The problem at this site on a HIT family protein was to satisfy two kinds of chemistry at once: a strand offering backbone hydrogen bonds, and a neighbouring helix where greasy side chains lay among polar and charged ones.

The target sequence was: MGQLPRGPGHLNIVPKRHVESYIDLTTHENTELHTLSIQASRVLADRFHPDGYTIGINEGRAAGRTIDHLHLHLIPRHQGDVPDPRGGIRHVLPGPSPDKWLS

The starting nanobody was: QVQLVESGGGLVQAGGSLRLSCAASGSTSNIIYMGWYRQAPGKQRDFLAVISKGSGMVYADSVKGRFTISRDNAKNTAYLQMNSLKVEDTAVYYCAASRRGIFEFEYWGQGTQVTVSS

Backbone model:
Amino acid sequence: MGQLPRGPGHLNIVPKRHVESYIDLTTHENTELHTLSIQASRVLADRFHPDGYTIGINEGRAAGRTIDHLHLHLIPRHQGDVPDPRGGIRHVLPGPSPDKWLS
Amino acid sequence: QVQLVESGGGLVQAGGSLRLSCAASGSTSNIIYMGWYRQAPGKQRDFLAVISKGSGMVYADSVKGRFTISRDNAKNTAYLQMNSLKVEDTAVYYCAASRRGIFEFEYWGQGTQVTVSS
């Protein structure tokens, strides 16, 4: 998980019920979390004018979860916020650079 | 008309905890979202957390894991449990409420001062 400075609009969307895994969400909980994510994305667009978003869940401690309660991460992205954004979420594992795929 | 009153602020040593409360009164039946913001001296008001009447919450990443928002719908009261407080958490904390969209806050409290000393 990339770390962003305080104030750039990185949000965490969280169910009220203590649920650790996204597969244990009820249909109603899933619907509301996605609705909040969409609504929050619209507000971030108006305030920060991001060039894109990274959206995801760290499922389990092996994926970097530090709090045992489900968090849907909503991370606004800006051109140049990292040196090379190609590959996106695929770079959570160490390995070949993104360019090895293309070459 | 809705009025919001914050309580629970004060002086606390770093590493300590505080629980803020925000009681809503007046025409409260249509309040969908309650949230917390803070403003440090010379800074803009920063979003901390919001809780829906339904099943969801949204947190700023900067306070995730340290702050917990909760809500008692029957009492029209929101809470902010703040743990592992740092000097940087010193600010005036504001409660907000919305009857419409998330972050479309129509009602604001007067604020409560939180001061974290080393």

No measurements stood behind the structures or binding outcomes here; all were predictions. Residues were numbered sequentially along each chain, without an antibody scheme.

At the start, the binder's Met57, Tyr59 and Asp61 paired backbone to backbone with the target's Val14, Asn12 and His10. Binder residues 51 to 55, in CDR2, gathered around target Lys16 and Glu32, while Ile102 and Phe103 of CDR3 leaned on the helix. This design was the first reference, and each mutant was built on the reference of its time.

For S55H + V58Y, the predicted binding verdict was strongly unfavorable. The binder's small Ser55 had hydrogen-bonded to target Lys16 and Glu32, and its Val58 had rested on target Leu11 and Ile13. Two rings may have crowded these contacts, but the mutant had no reliable modelled placement to confirm it.

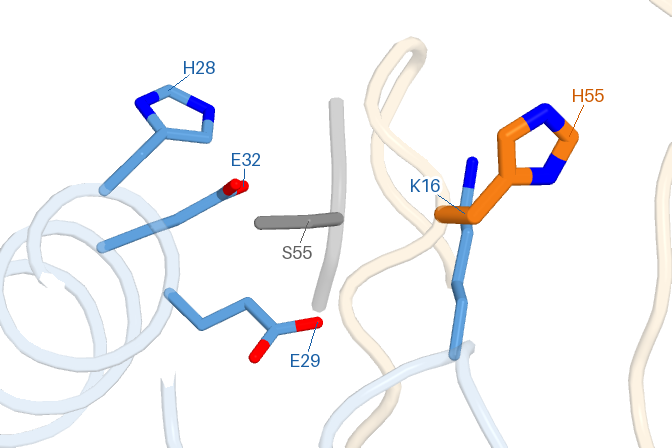
S55H overlaid on the reference pose, with the old side chain gray, the new one orange, and target residues, including Lys16 and Glu32, blue. Throughout, dashed lines are the polar contacts of just the one model drawn; a bond that most other predictions lack is treated as absent in the text.

The expected effect of Y33F + G56R on affinity was severely detrimental. In CDR1, Phe33 lacked the hydroxyl that could bond to target Gln39. In CDR2, a long cation replaced Gly56, which had only grazed target Val14, Lys16, Glu32 and Leu36. With the new geometry uncertain, either change could have been responsible.

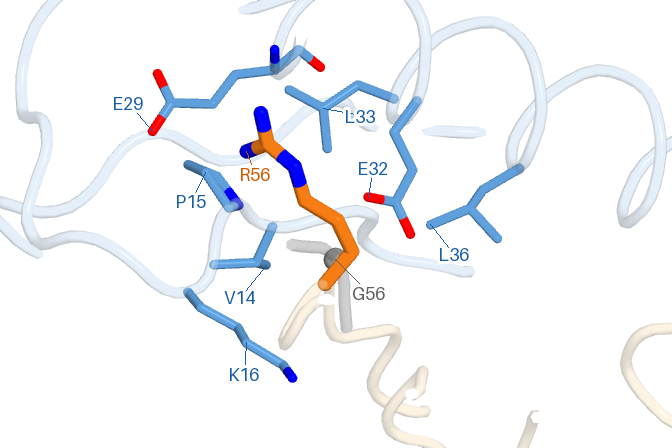
G56R superimposed on the reference pose, among target Val14, Lys16, Glu32 and Leu36.

Prediction placed S52G + G54L + V58F about level with the reference. Binder positions 51 to 54 let go of target Lys16, and the bonds from binder Ser52 and Tyr33 to target Glu32 and Gln39 disappeared. New packing may have compensated: Phe58 lay against target Ile13 and Leu36, and framework Arg45 met target Pro5.

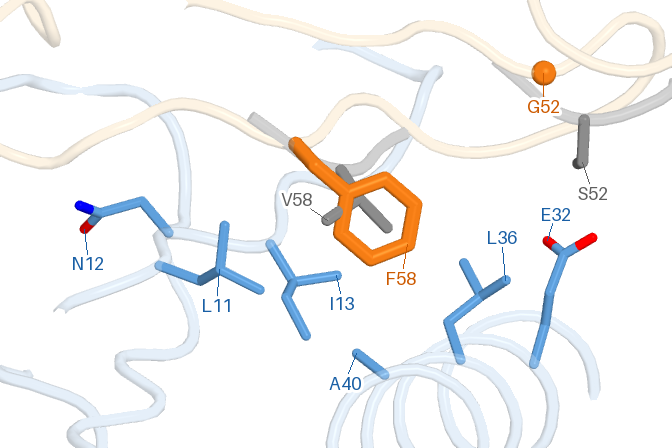
V58F and S52G, with target Leu11, Ile13, Glu32 and Leu36.

As for S55K + M57Q + F103L, this mutant was predicted to bind far more loosely. The binder's Met57 had covered target Val14 and Lys16, and its Phe103 had touched target Leu11, Ala40 and Val43. No dependable pose emerged, but reduced hydrophobic surface and a new positive charge near target Lys16 were plausible costs.

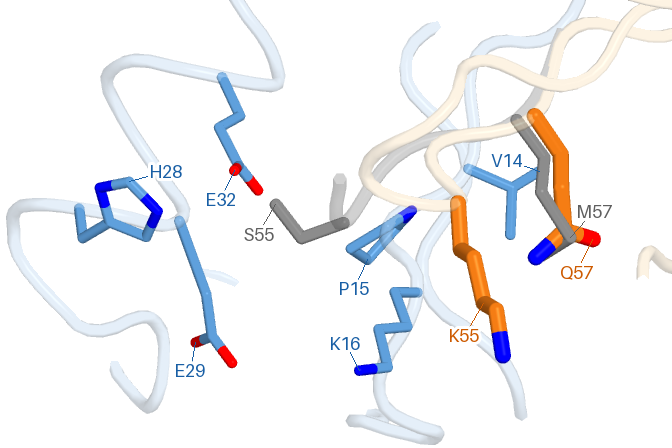
M57Q and S55K beside target Val14, Lys16 and Glu32.

Next came Y33R + S55N + V58I, and the predicted call was sharply reduced binding. Arginine put a charge where the binder's Tyr33 had lain on target Leu36, asparagine enlarged the hydrogen-bonding Ser55, and isoleucine added a carbon facing the target strand. Without a trustworthy structure, their effects remained unclear.

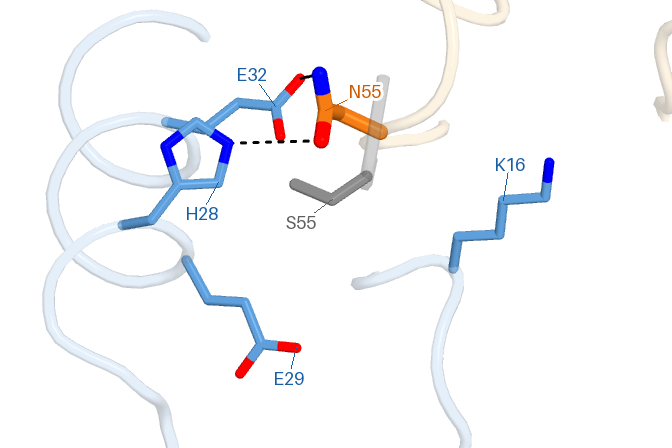
S55N near target Lys16, His28, Glu29 and Glu32.

The computed verdict on K53L + V58Y was heavily unfavorable. Binder Lys53 had bonded to target Lys16 through its backbone, which leucine could in principle also do. Suspicion therefore fell on Tyr58, again bringing a hydroxyl toward greasy target Leu11 and Ile13, although the pose was unresolved and tyrosine was never tried alone.

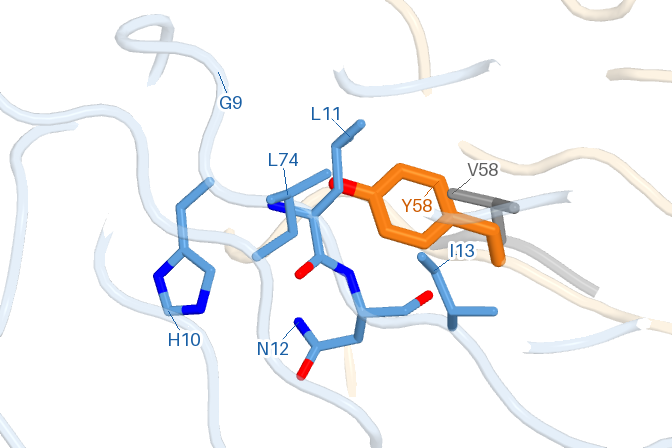
V58Y laid onto the reference pose beside target Leu11, Asn12 and Ile13.

The modelled effect of I51Q + G56Y + V58W on affinity was very damaging. Binder Ile51, which had leaned on target Lys16, became polar, while large rings appeared on both sides of the strand-pairing Met57. They may have held the backbones apart, though no convincing complex was available to show it.

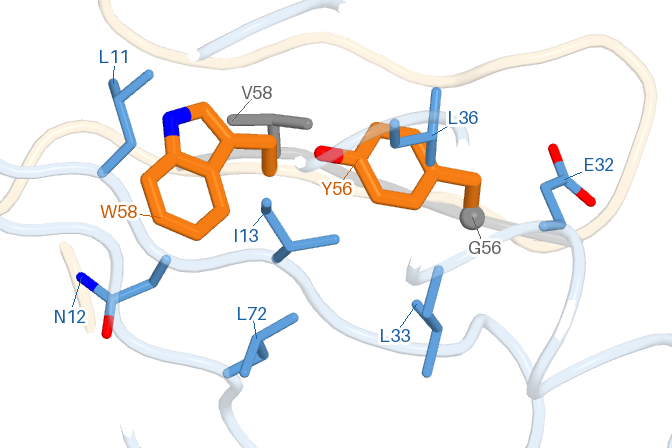
G56Y and V58W on the reference pose, with target Leu11, Ile13, Glu32 and Leu36.

Computation ranked Y33H + M57W + V58H far below the reference. The original side chains had supplied hydrophobic contact with target Leu36, Val14, Leu11 and Ile13. The histidines were more polar and tryptophan was bulkier and stiffer than methionine, so a poorer fit seemed plausible, but the arrangement stayed uncertain.

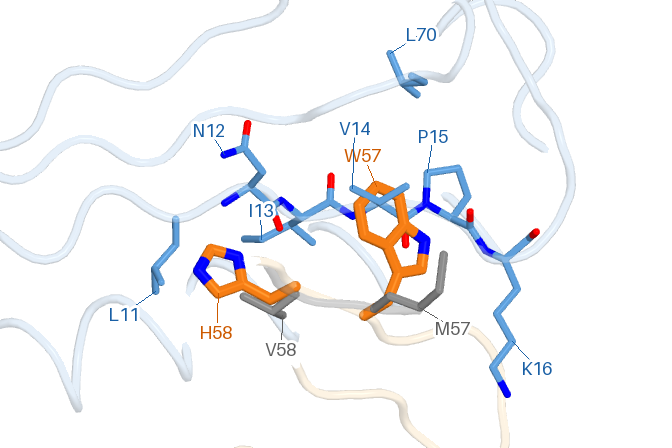
M57W and V58H overlaid on the reference pose along target Leu11 to Lys16.

With K53W + G56P + V58S, the binder was expected to hold the target much more loosely. Proline restricted the backbone just before the paired stretch of CDR2, serine removed carbon facing target Leu11 and Ile13, and tryptophan added bulk near target Lys16. Any could have contributed, and the new contacts could not be assigned.

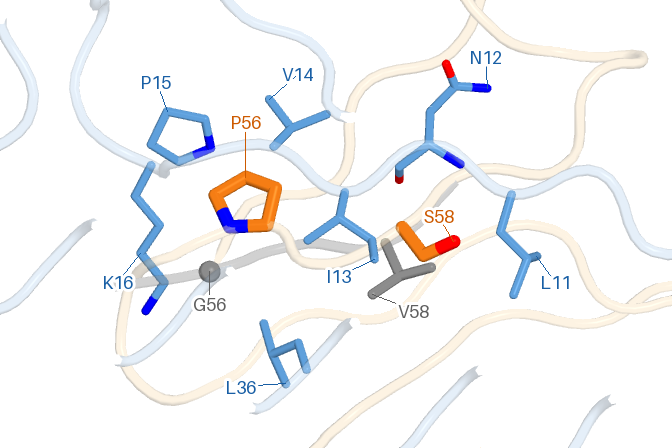
V58S and G56P on the reference pose, near target Leu11, Ile13, Val14 and Leu36.

For S52T + I102L + F105W, the predicted call was greatly enhanced binding. Binder Thr52 kept serine's hydrogen bonds to target Lys16 and Glu32 and, with its extra methyl group, also met Leu36. Binder Leu102 stayed on target Gln39 and reached Ala40, which the binder's Phe103 gave up. Trp105 made no lasting target contact. A closer nonpolar fit to the helix was a reasonable explanation, although no substitution was isolated. All three were carried forward as the new reference.

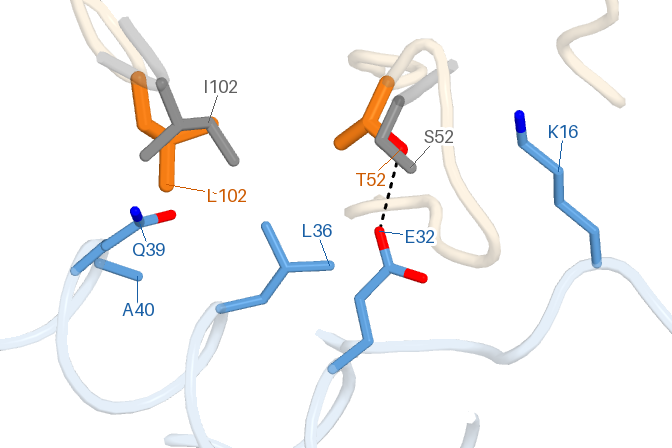
I102L and S52T, with target Lys16, Glu32, Leu36, Gln39 and Ala40.

On G54S + Y59V + F103Y, the predicted verdict was strongly unfavorable. The binder lost a flexible glycine beside target Lys16 and the ring that had covered target Val14, and it gained a hydroxyl near target Leu11 and Val43. Poorer hydrophobic packing was possible, but no firm pose supported that reading.

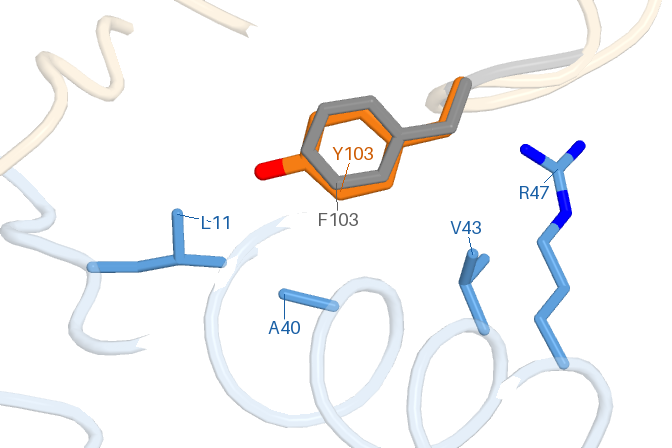
F103Y superimposed on the reference pose, among target Leu11, Ala40, Val43 and Arg47.

The expected effect of G54Y + Y59H on affinity was highly detrimental. The same two CDR2 positions had changed again, and again the placement was unreliable. Histidine could in principle keep the backbone bond to target Asn12, so weaker packing on target Val14, or strain from replacing Gly54, seemed likelier causes.

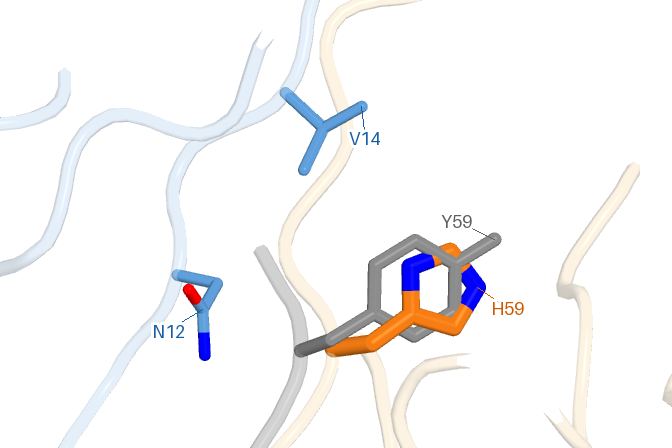
Y59H laid onto the reference pose beside target Asn12 and Val14.

Prediction put K53V + G54E + F103M roughly level with the reference. CDR2 lost much of its contact with target Lys16, along with Ser55's backbone bond to target Glu32. Binder Met103 kept target Val43 and exchanged Leu11 for Leu4, suggesting that a flexible hydrophobic chain could stand in for the ring. Gly54 was evidently replaceable in this combination.

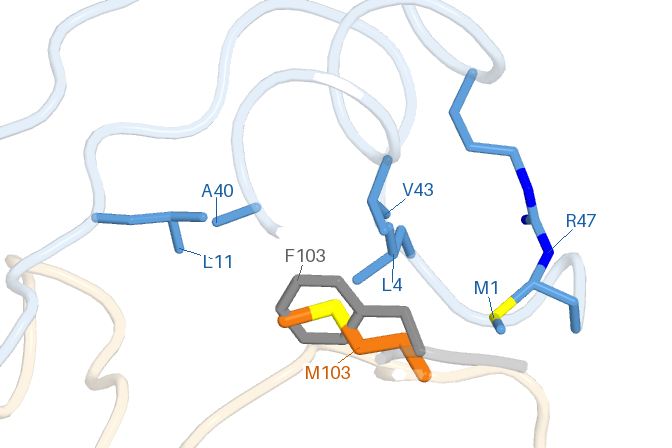
F103M among target Leu4, Leu11, Val43 and Arg47.

As for M57W + L102S + F103V, much looser binding was predicted. Both CDR3 side chains shrank where they had covered target Gln39, Ala40, Leu11 and Val43, while position 57 grew beside target Val14. The binder may have lost its purchase on the helix, though its position could not be established.

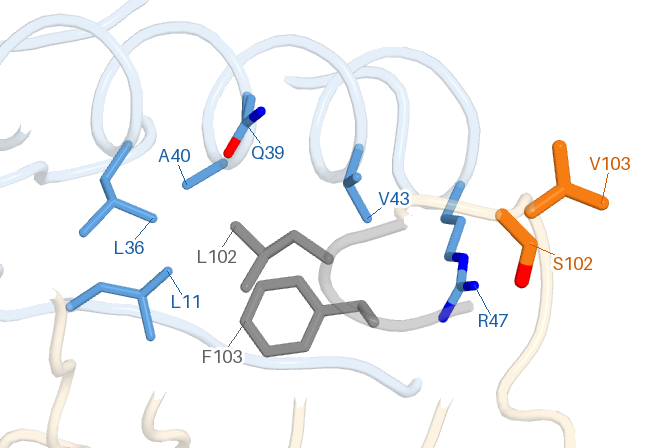
F103V and L102S on the reference pose, facing target Leu11, Gln39, Ala40 and Val43.

Then came M57R + F103V, where the computed call was greatly reduced binding. Arginine brought positive charge to where methionine had lain on target Val14 and Lys16, and valine was perhaps too short to reach target Val43. Both ideas remained inferences, since no credible pose was found.

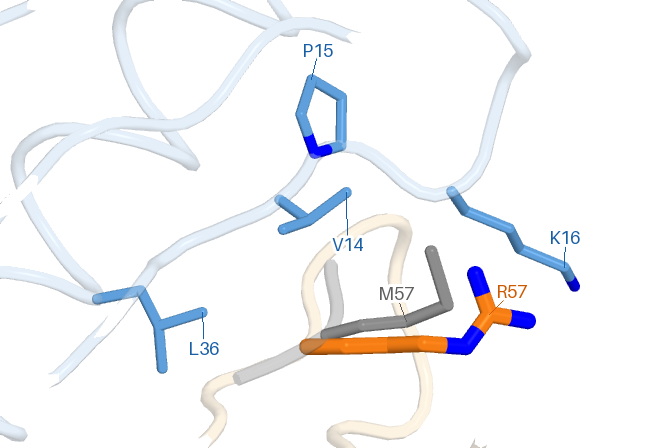
M57R near target Val14, Pro15, Lys16 and Leu36.

For G56T + V58I, the predicted binding verdict was favorable. Where glycine had hardly touched the target, binder Thr56 hydrogen-bonded to target Glu32 and packed against Glu32 and Leu36, its hydroxyl and methyl apparently suiting that mixed surface. Ile58 kept valine's partners, target Leu11 and Ile13. Binder residues 51 to 53 released target Lys16, while Ser55 settled against it. The new contacts pointed to Thr56, but credit belonged to the pair, and both entered the reference.

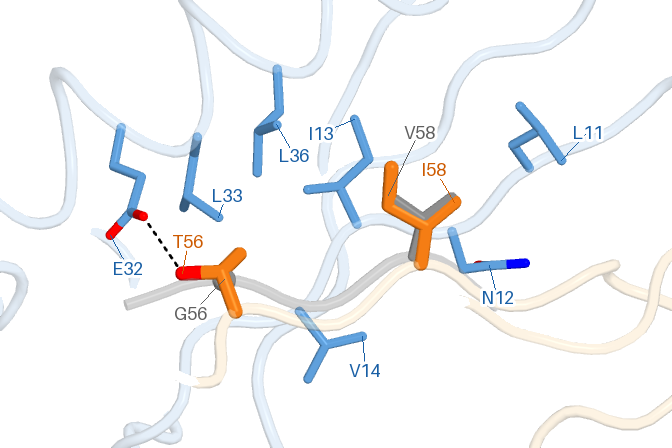
G56T and V58I, with target Leu11, Ile13, Glu32 and Leu36.

Essentially no effect on affinity was expected from S55G + F103L. Binder Gly55 only brushed target Lys16, and Leu103 held target Val43 while losing Leu11 and the backbone bond to Arg47. The contacts did not explain why these losses cost so little. The reference stayed unchanged.

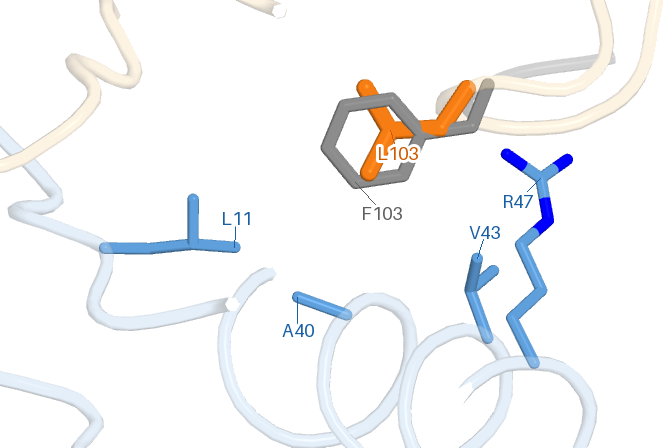
F103L among target Leu11, Ala40, Val43 and Arg47.

Computation placed S55F + L102Y far below the reference. Yet binder Phe55 still lay on target Lys16, and Tyr102 kept target Gln39 and Ala40 while adding hydrogen bonds to the backbone of Leu36 and Ala40. These contacts did not account for the drop; accommodating the larger rings may have carried a hidden cost.

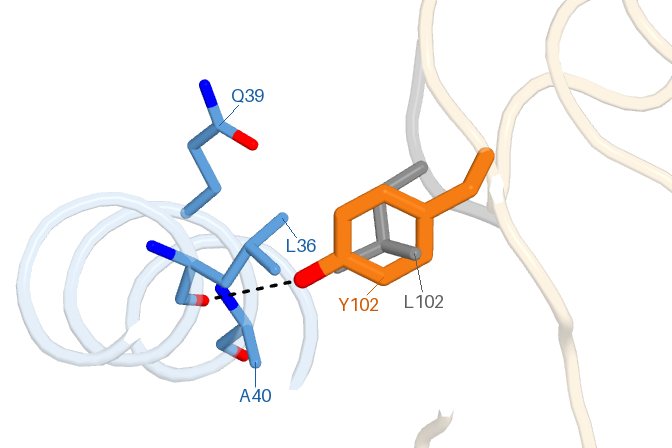
L102Y against target Leu36, Gln39 and Ala40.

With R100K + F103L, the binder was predicted to bind much like the reference. Neither residue at CDR3 position 100 engaged the target steadily. Leu103 kept target Val43 and the backbone bond to Arg47 but lost Leu11, and framework Phe47 left target Pro8. Leucine again appeared adequate, though neither substitution was kept.

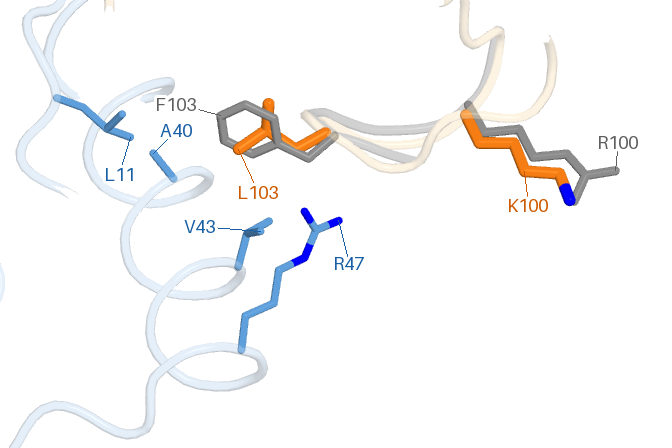
F103L and R100K, with target Leu11, Ala40, Val43 and Arg47.

The best design overall therefore carried S52T + G56T + V58I + I102L + F105W. Its interface was modelled with confidence, and it was predicted to bind far better than the start.

Its sequence was: QVQLVESGGGLVQAGGSLRLSCAASGSTSNIIYMGWYRQAPGKQRDFLAVITKGSTMIYADSVKGRFTISRDNAKNTAYLQMNSLKVEDTAVYYCAASRRGLFEWEYWGQGTQVTVSS

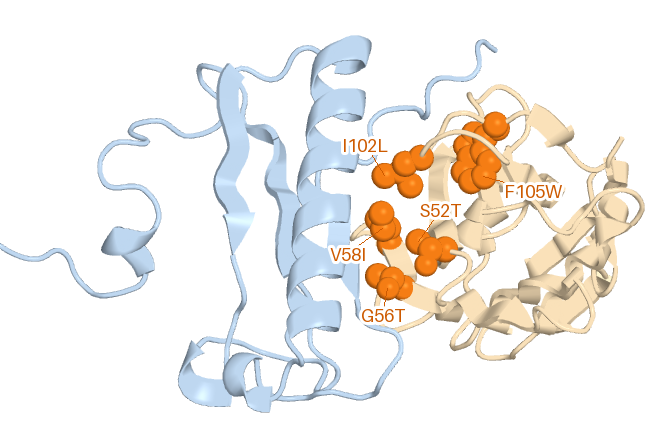
The whole final complex, with the target pale blue, the binder pale orange, and side chains that differed from the start as orange spheres.

What the predictions favored was a paired backbone flanked by modestly sized side chains. Binder Met57, Tyr59 and Asp61 ran along target Val14, Asn12 and His10, with hydrophobic Ile58 over target Leu11 and Ile13 and support from framework Gln44, Phe47 and Lys64. Against the helix, the favored binder had threonines at 52 and 56 on target Leu36, the latter also bonding to Glu32, and leucine at 102 on target Gln39 and Ala40. Position 103 suited a hydrophobic side chain long enough to reach target Val43: phenylalanine, leucine or methionine. The hydrogen bonds from binder residues 52 to 54 to target Lys16 appeared negotiable.

The predictions disfavored combinations that enlarged binder Ser55, replaced Tyr33, Met57 or Tyr59, put a large residue or proline at 56, placed polar groups or tryptophan at 58, or introduced serine or tyrosine at 102 or valine or tyrosine at 103. Because substitutions always came together, these were warnings about combinations. The predicted gains came where side chains at the interface changed only a little and the strand pairing stayed intact.